Mutating a minibinder against 7,8-dihydroneopterin aldolase

The binder covers a patch of 7,8-dihydroneopterin aldolase from Bacteroidales where a helical segment, parts of strands and a loop bearing prolines and aspartates come together. The binder has 84 residues and meets this surface with four strands. All structures and outcomes here come from computation, and none has been measured.

Target sequence: MLFRSKIYLKNVRFHAYHGVLPQETQVGNDYVVNLDVSYDFSKAMETDELAGTLNYAELYELVKQEMEIPSKLLEHVAGRIGKRLFAEYPTIQKIQLAITKVNPPFGADCDGAGVEVVLTNDKTL

Starting binder: SRLRRRIEDFLRRAFARDEDGSWFVEIYEDDDYIYVGYVGVNNGRYIFQLQKYNRERKSSRWKKIRTNSLDEALEALVEFAEEQ

Modelled complex:
Amino acid sequence: MLFRSKIYLKNVRFHAYHGVLPQETQVGNDYVVNLDVSYDFSKAMETDELAGTLNYAELYELVKQEMEIPSKLLEHVAGRIGKRLFAEYPTIQKIQLAITKVNPPFGADCDGAGVEVVLTNDKTL
Amino acid sequence: SRLRRRIEDFLRRAFARDEDGSWFVEIYEDDDYIYVGYVGVNNGRYIFQLQKYNRERKSSRWKKIRTNSLDEALEALVEFAEEQ
Repeated sequence: MLFRSKIYLKNVRFHAYHGVLPQETQVGNDYVVNLDVSYDFSKAMETDELAGTLNYAELYELVKQEMEIPSKLLEHVAGRIGKRLFAEYPTIQKIQLAITKVNPPFGADCDGAGVEVVLTNDKTL
Repeated sequence: SRLRRRIEDFLRRAFARDEDGSWFVEIYEDDDYIYVGYVGVNNGRYIFQLQKYNRERKSSRWKKIRTNSLDEALEALVEFAEEQ
């Protein structure tokens, strides 16, 4: 039996309009999102029942909806996603979320730049 | 073509300016697309990006090329810009 279990979204791609530069709000940027959700699904491991786990399709839809709402800062987007995940799924123990802007428009020769947060649910730990 | 000439003008301005840093400009647009050019220069080394934004789909395709050759950059960016 695992002592830790996670459900995750790996390298999910979005086109979105976050940022402060004029072209960012007009033509947008590409983003890659990685989400790890610490959630006890030990019951589903034994029973093969959907009620014992967290639906990663629902996690995807939540992330998609928040990415569709522009913010100036990726930190703000990350905050919105985290807050909503804990509110809608109060038994989530911890979230690790990374939002990367691909080909960022600041002149560096890099693949991306972004933010990462690790959030714990005060109510479960 | 008009698109090709605009990409060439963008590249010529980048090499004429020849300053470390970065900048962007809307190169061209029509009913279907918006094209935005990006340049980064670090100690005389150039990186160019062309963003082809699809107005209907609200999505982008990107081409990035690292070169100090105007001819190489122009050929790559025009080929990308004109593909269907």

Every mutation is in the binder. Each mutant is built from, and compared with, the current lead, initially the starting binder. Its mutations are carried forward only if it takes over that role.

Mutant 1 combines I47→R and S60→V. I47 rests against target D109, and S60 hydrogen-bonds to target H15. Should these mutations be avoided?

Prediction: Yes, modelled binding drops sharply. The binder cannot be placed reliably on the target, so there are no contacts to explain the loss.

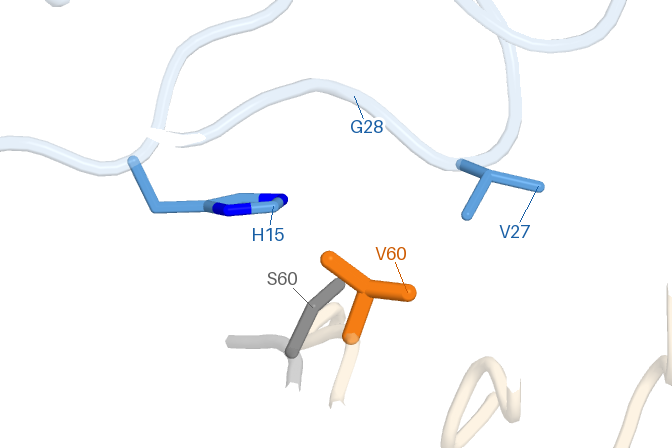
S60→V near target H15, V27 and G28, with the old side chain gray, the new one orange and target residues blue. These views use one predicted model apiece and draw its polar contacts as dashes; the text follows the consensus of the predictions, so the two can differ.

Mutant 2 carries I34→H and G40→Y. I34 lies against Q26 and V27 in the target helix, while G40 grazes target G107. Is the interaction likely to be reinforced?

Prediction: No, likely undermined. Y40 reaches target G107, but H34 keeps only the V27 contact, and several bonds shift elsewhere. A polar ring may suit this helix less well than isoleucine, though either mutation could be responsible.

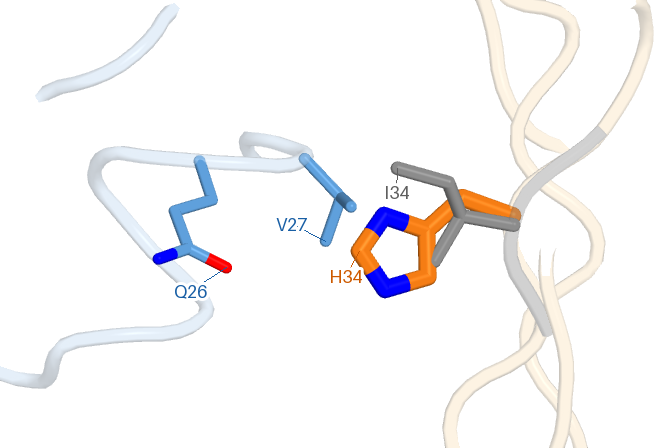
I34→H beside target Q26 and V27.

Mutant 3 has Q49→T and R66→N. Q49 touches target N103, and R66 forms a salt bridge with target D109. What would you expect this to do to binding, if anything?

Prediction: Probably nothing. T49 loses steady contact and N66 only brushes target D109, while binder S22 and W62 pick up target F106 and N103, respectively. These gains may compensate, or the salt bridge may contribute little.

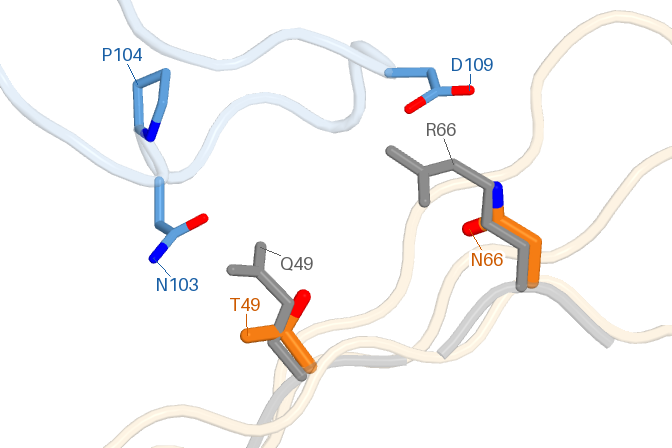
Q49→T and R66→N with target N103, P104 and D109.

Mutant 4 introduces I34→W and S59→Y. I34 contacts target Q26 and V27, and S59 skims target H15. Would this be a stronger or a weaker candidate?

Prediction: Weaker, it seems. Both new residues keep their predecessors' partners, so the contacts do not explain the decline.

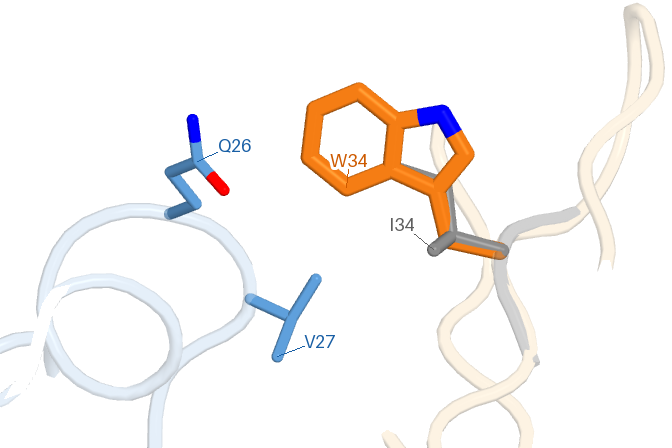
I34→W next to target Q26 and V27.

Mutant 5 pairs F24→D with V36→Y. F24 leans on target Q23, and V36 on target V27. How do these mutations alter the interaction?

Prediction: The interaction is diminished. D24 hydrogen-bonds to target Q23, and Y36 bonds to target Q26 while touching Q23 and V27. However, binder S60 and W62 lose their bonds to target H15 and D30. The new contacts may come at the price of shifting the sheet.

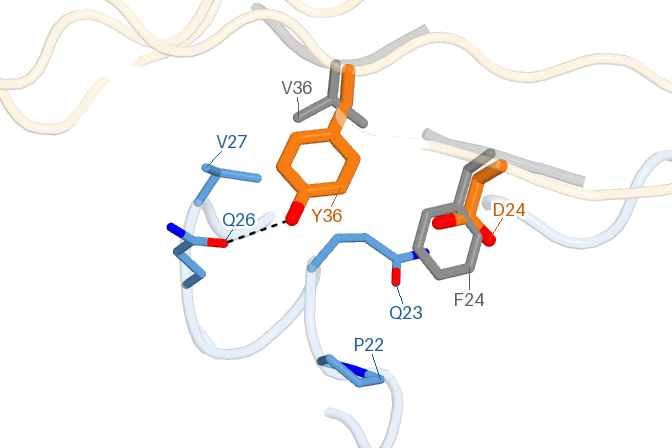
F24→D and V36→Y with target P22, Q23, Q26 and V27.

Mutant 6 contains S22→F and Q49→R. S22 scarcely reaches target F106 and G107, and Q49 sits against target N103. Do these mutations make a better binder?

Prediction: Yes, they are expected to, and this becomes the current lead. F22 covers target P105, F106 and G107. R49 hydrogen-bonds to target N103 and the backbone of A108 and C110, while binder K64 trades its hydrogen bonds for a salt bridge with target D111. A broad nonpolar ring and a long hydrogen-bond donor plausibly both suit this loop, but their contributions cannot be separated.

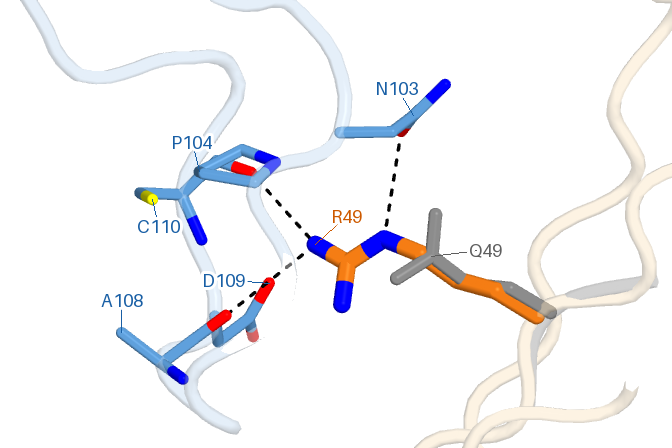
Q49→R among target N103, P104, A108, D109 and C110.

Mutant 7 brings in E29→Y and I34→Y. In the current lead, E29 grazes target Q26 and I34 rests on target V27. Should this pair be avoided?

Prediction: Yes, computed binding drops. Y29 has no steady partner, although Y34 touches both target residues and hydrogen-bonds to Q26. The contacts give no clear cause, but histidine, tryptophan and tyrosine at 34 have each accompanied a decline, suggesting that rings fit poorly here.

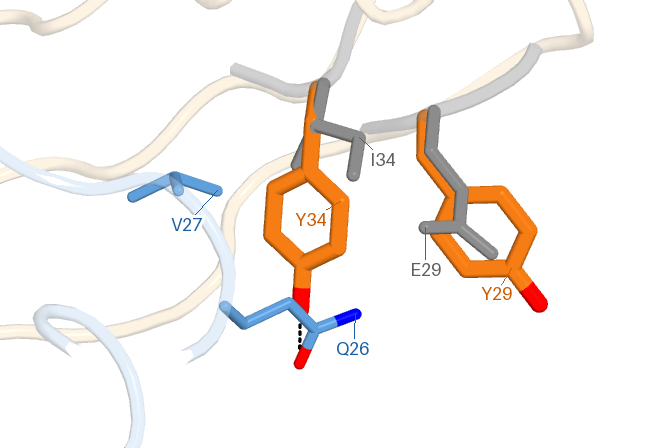
E29→Y and I34→Y near target Q26 and V27.

Mutant 8 combines I47→F and L70→Y. I47 contacts target D109, whereas L70, in a binder helix, has no steady target contact. Is the interaction likely to be reinforced?

Prediction: Yes, likely reinforced, and both mutations join the current lead. F47 spans target A108 and D109, binder R49 gains a bond to the backbone of target P104, and binder K64 regains one to target N103. Y70 makes no lasting contact, so broader coverage by F47 is the likelier cause, though an indirect effect of Y70 remains possible.

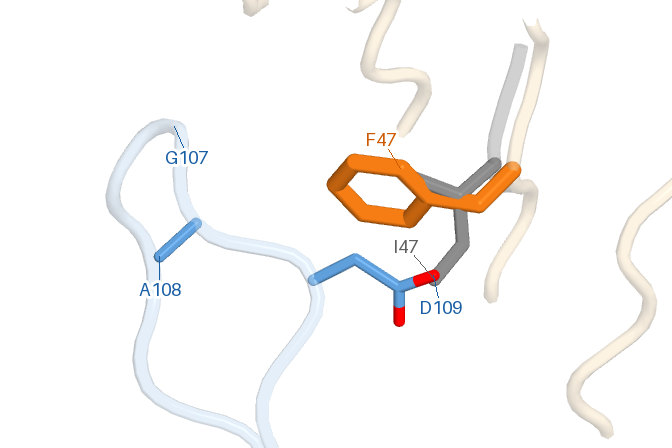
I47→F beside target G107, A108 and D109.

Mutant 9 carries F22→M and F24→H. F22 covers target P105, F106 and G107, and F24 touches target L21 and Q23. What, if anything, would you expect to happen to binding?

Prediction: Probably nothing. M22 retains target P105 and G107, and H24 touches and hydrogen-bonds to target Q23, so both may be adequate substitutes. Binder K58 and S60 lose their bonds to target H15 without evident net cost.

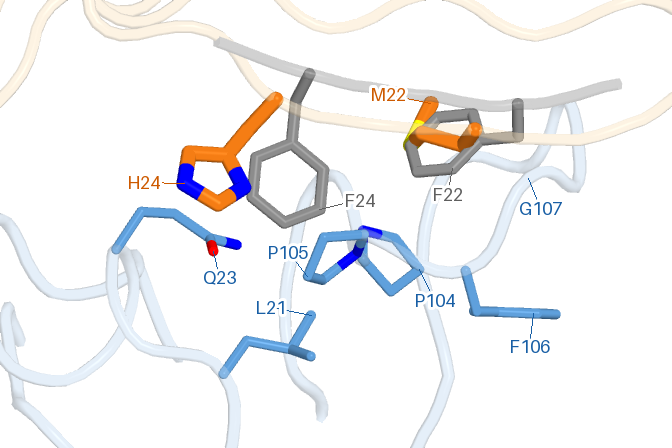
F22→M and F24→H with target L21, Q23 and P104 through G107.

Mutant 10 has F22→V and R66→K. F22 lies across target P105 through G107, and R66 pairs with the charge of target D109. Would this candidate be stronger or weaker?

Prediction: Weaker, it seems. K66 preserves the salt bridge, but V22 loses the loop. Binder W23 takes over that contact, and binder F24 leaves target L21 and Q23. Valine is probably too short, prompting the strand to rearrange.

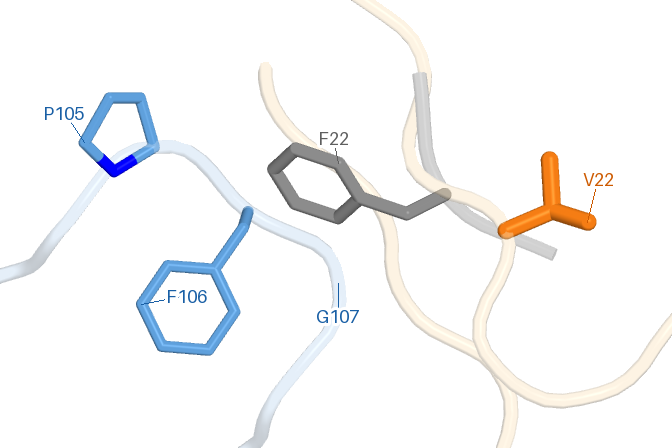
F22→V near target P105, F106 and G107.

Mutant 11 pairs F22→W with Y53→N. F22 covers target P105 through G107, while Y53 nestles against target H15, Y17 and V27 and hydrogen-bonds to Y17. How is the interaction altered?

Prediction: It is greatly diminished. W22 keeps the loop contacts. N53 bonds to target H15 and touches V27 but loses Y17, and neighboring contacts also disappear. Removing the tyrosine ring is the likelier cause, although W22 may share the blame.

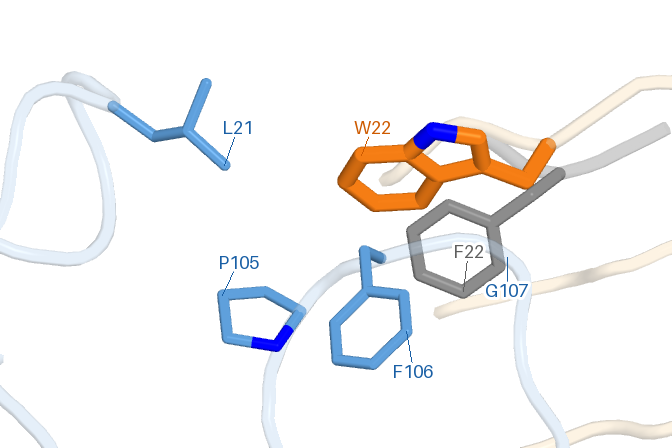
F22→W with target L21, P105, F106 and G107.

Mutant 12 introduces F47→L and I65→L. F47 lies on target A108 and D109, and I65 has no steady target partner. Does this make a better binder?

Prediction: No, a worse one is expected. L47 loses target A108, binder R49 loses its bond to target P104, and binder K64 switches partners. Leucine may cover too little of the loop to maintain the surrounding bonds.

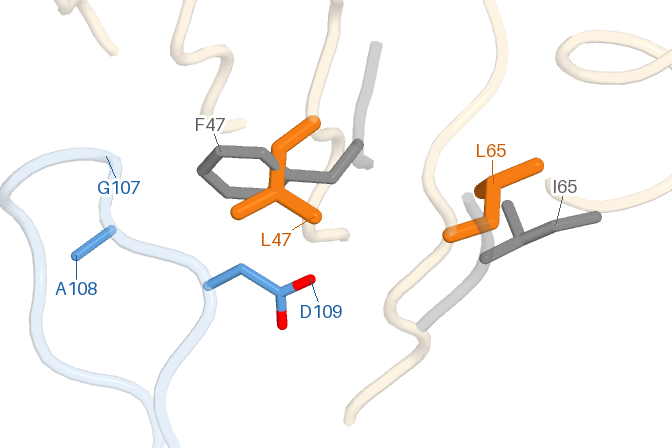
F47→L and I65→L with target G107, A108 and D109.

Mutant 13 contains E26→I and K64→G. Binder E26 skims target Q26, and K64 has a hydrogen bond to target N103 and a salt bridge to D111. Should these mutations be avoided?

Prediction: Yes, modelled binding drops. I26 remains marginal, and G64 loses both interactions. Binder R49 gains a bond to target N103, but this probably cannot replace lysine's reach and charge. Glycine also tends to destabilize strands.

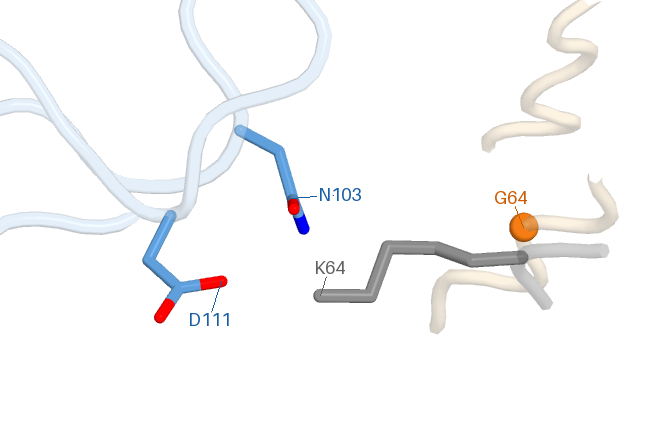
K64→G near target N103 and D111.

Mutant 14 combines F47→M and K58→I. F47 touches target A108 and D109, and the backbone of K58 hydrogen-bonds to target H15. Is the interaction likely to be reinforced?

Prediction: No, likely severely undermined. No trustworthy arrangement of the complex emerges, leaving the cause unresolved.

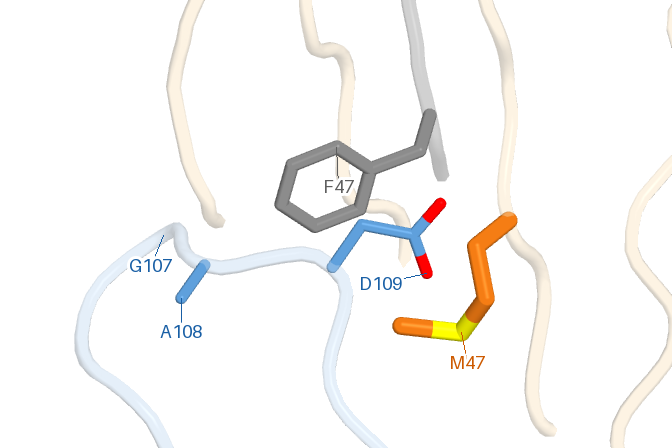
F47→M beside target G107, A108 and D109.

Mutant 15 carries F47→V and S59→H. F47 spans target A108 and D109, while S59 just brushes target H15. What effect on binding would you expect, if any?

Prediction: The pair probably weakens it greatly. H59 stays peripheral, and V47 keeps only target D109. Binder R49 loses contacts with target N103 and C110, and binder K58 its bond to target H15. A short side chain at 47 may leave the loop poorly supported.

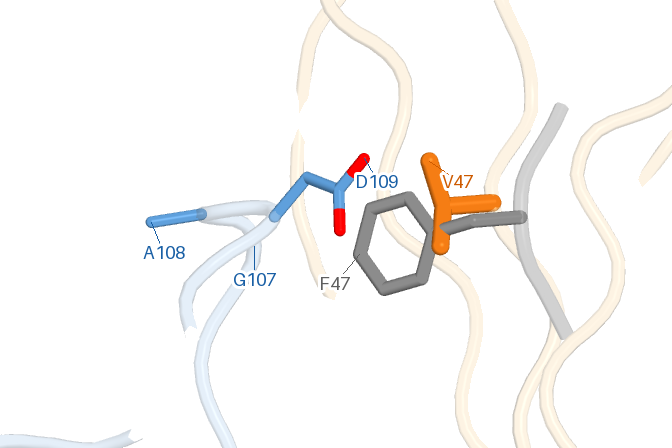
F47→V next to target G107, A108 and D109.

Mutant 16 has W62→F and R66→F. W62 hydrogen-bonds to target D30 and touches N103, and R66 forms a salt bridge with target D109. Would this be a stronger or a weaker candidate?

Prediction: Much weaker, it seems. Each phenylalanine merely grazes its target aspartate, binder F47 loses its loop contacts, and binder R49 loses its bond to target C110. Phenylalanine offers neither a hydrogen-bond donor nor a charge. Because R66→N is tolerated in mutant 3, losing W62 may matter more, although F66 could itself disturb the loop.

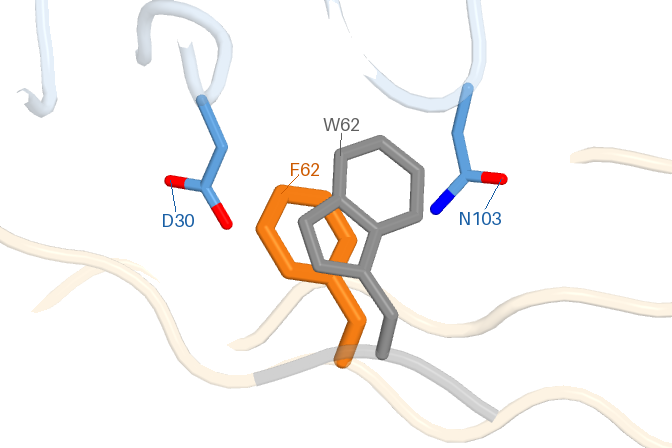
W62→F with target D30 and N103.

Mutant 17 pairs R49→K with Y70→F. R49 touches target N103 and bonds to the backbone of P104 and C110, while Y70 has no steady target contact. How does the interaction change?

Prediction: It is greatly diminished. K49 retains only the bond to target P104, and F70 gains no partner. Charge alone seems insufficient, since arginine's forked end can bridge backbone oxygens more readily than lysine's amine. An indirect cost from F70 cannot be excluded.

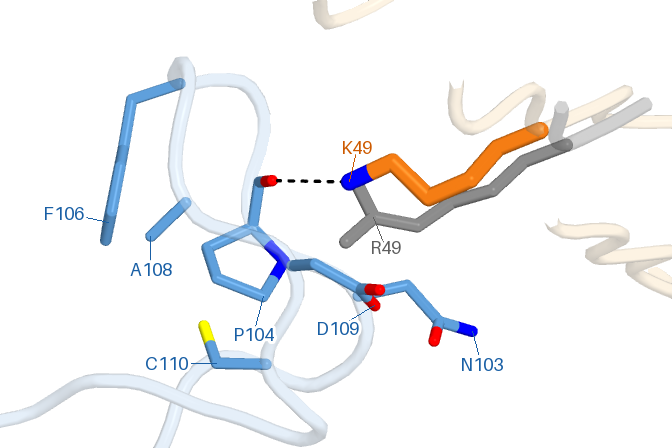
R49→K among target N103, P104, F106, A108, D109 and C110.

The best design overall is mutant 8, which carries S22→F, I47→F, Q49→R and L70→Y and is predicted to bind far better than the starting binder.

Final binder: SRLRRRIEDFLRRAFARDEDGFWFVEIYEDDDYIYVGYVGVNNGRYFFRLQKYNRERKSSRWKKIRTNSYDEALEALVEFAEEQ

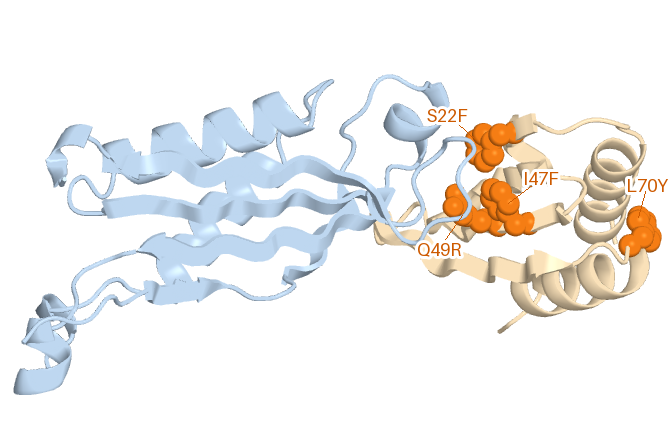
The final complex, with the target pale blue, the binder pale orange and side chains that differ from the start as orange spheres.

The predictions favor close coverage of the target loop from N103 to D111, though paired mutations make each residue's role an inference. On the binder, this means phenylalanine or perhaps methionine at 22, phenylalanine at 47, arginine at 49 to bond with the loop backbone, and lysine at 64 to reach target N103 and D111. Elsewhere, they favor aliphatic I34 and V36 against target V27, tyrosine at 53 against target H15 and Y17, and tryptophan at 62 to bond with target D30. Binder positions 24 and 66 appear to allow some variation.

The predictions argue against rings at binder positions 34 and 36, short side chains at 22 or 64, and replacing F47, R49, Y53 or W62, even with chemically similar residues.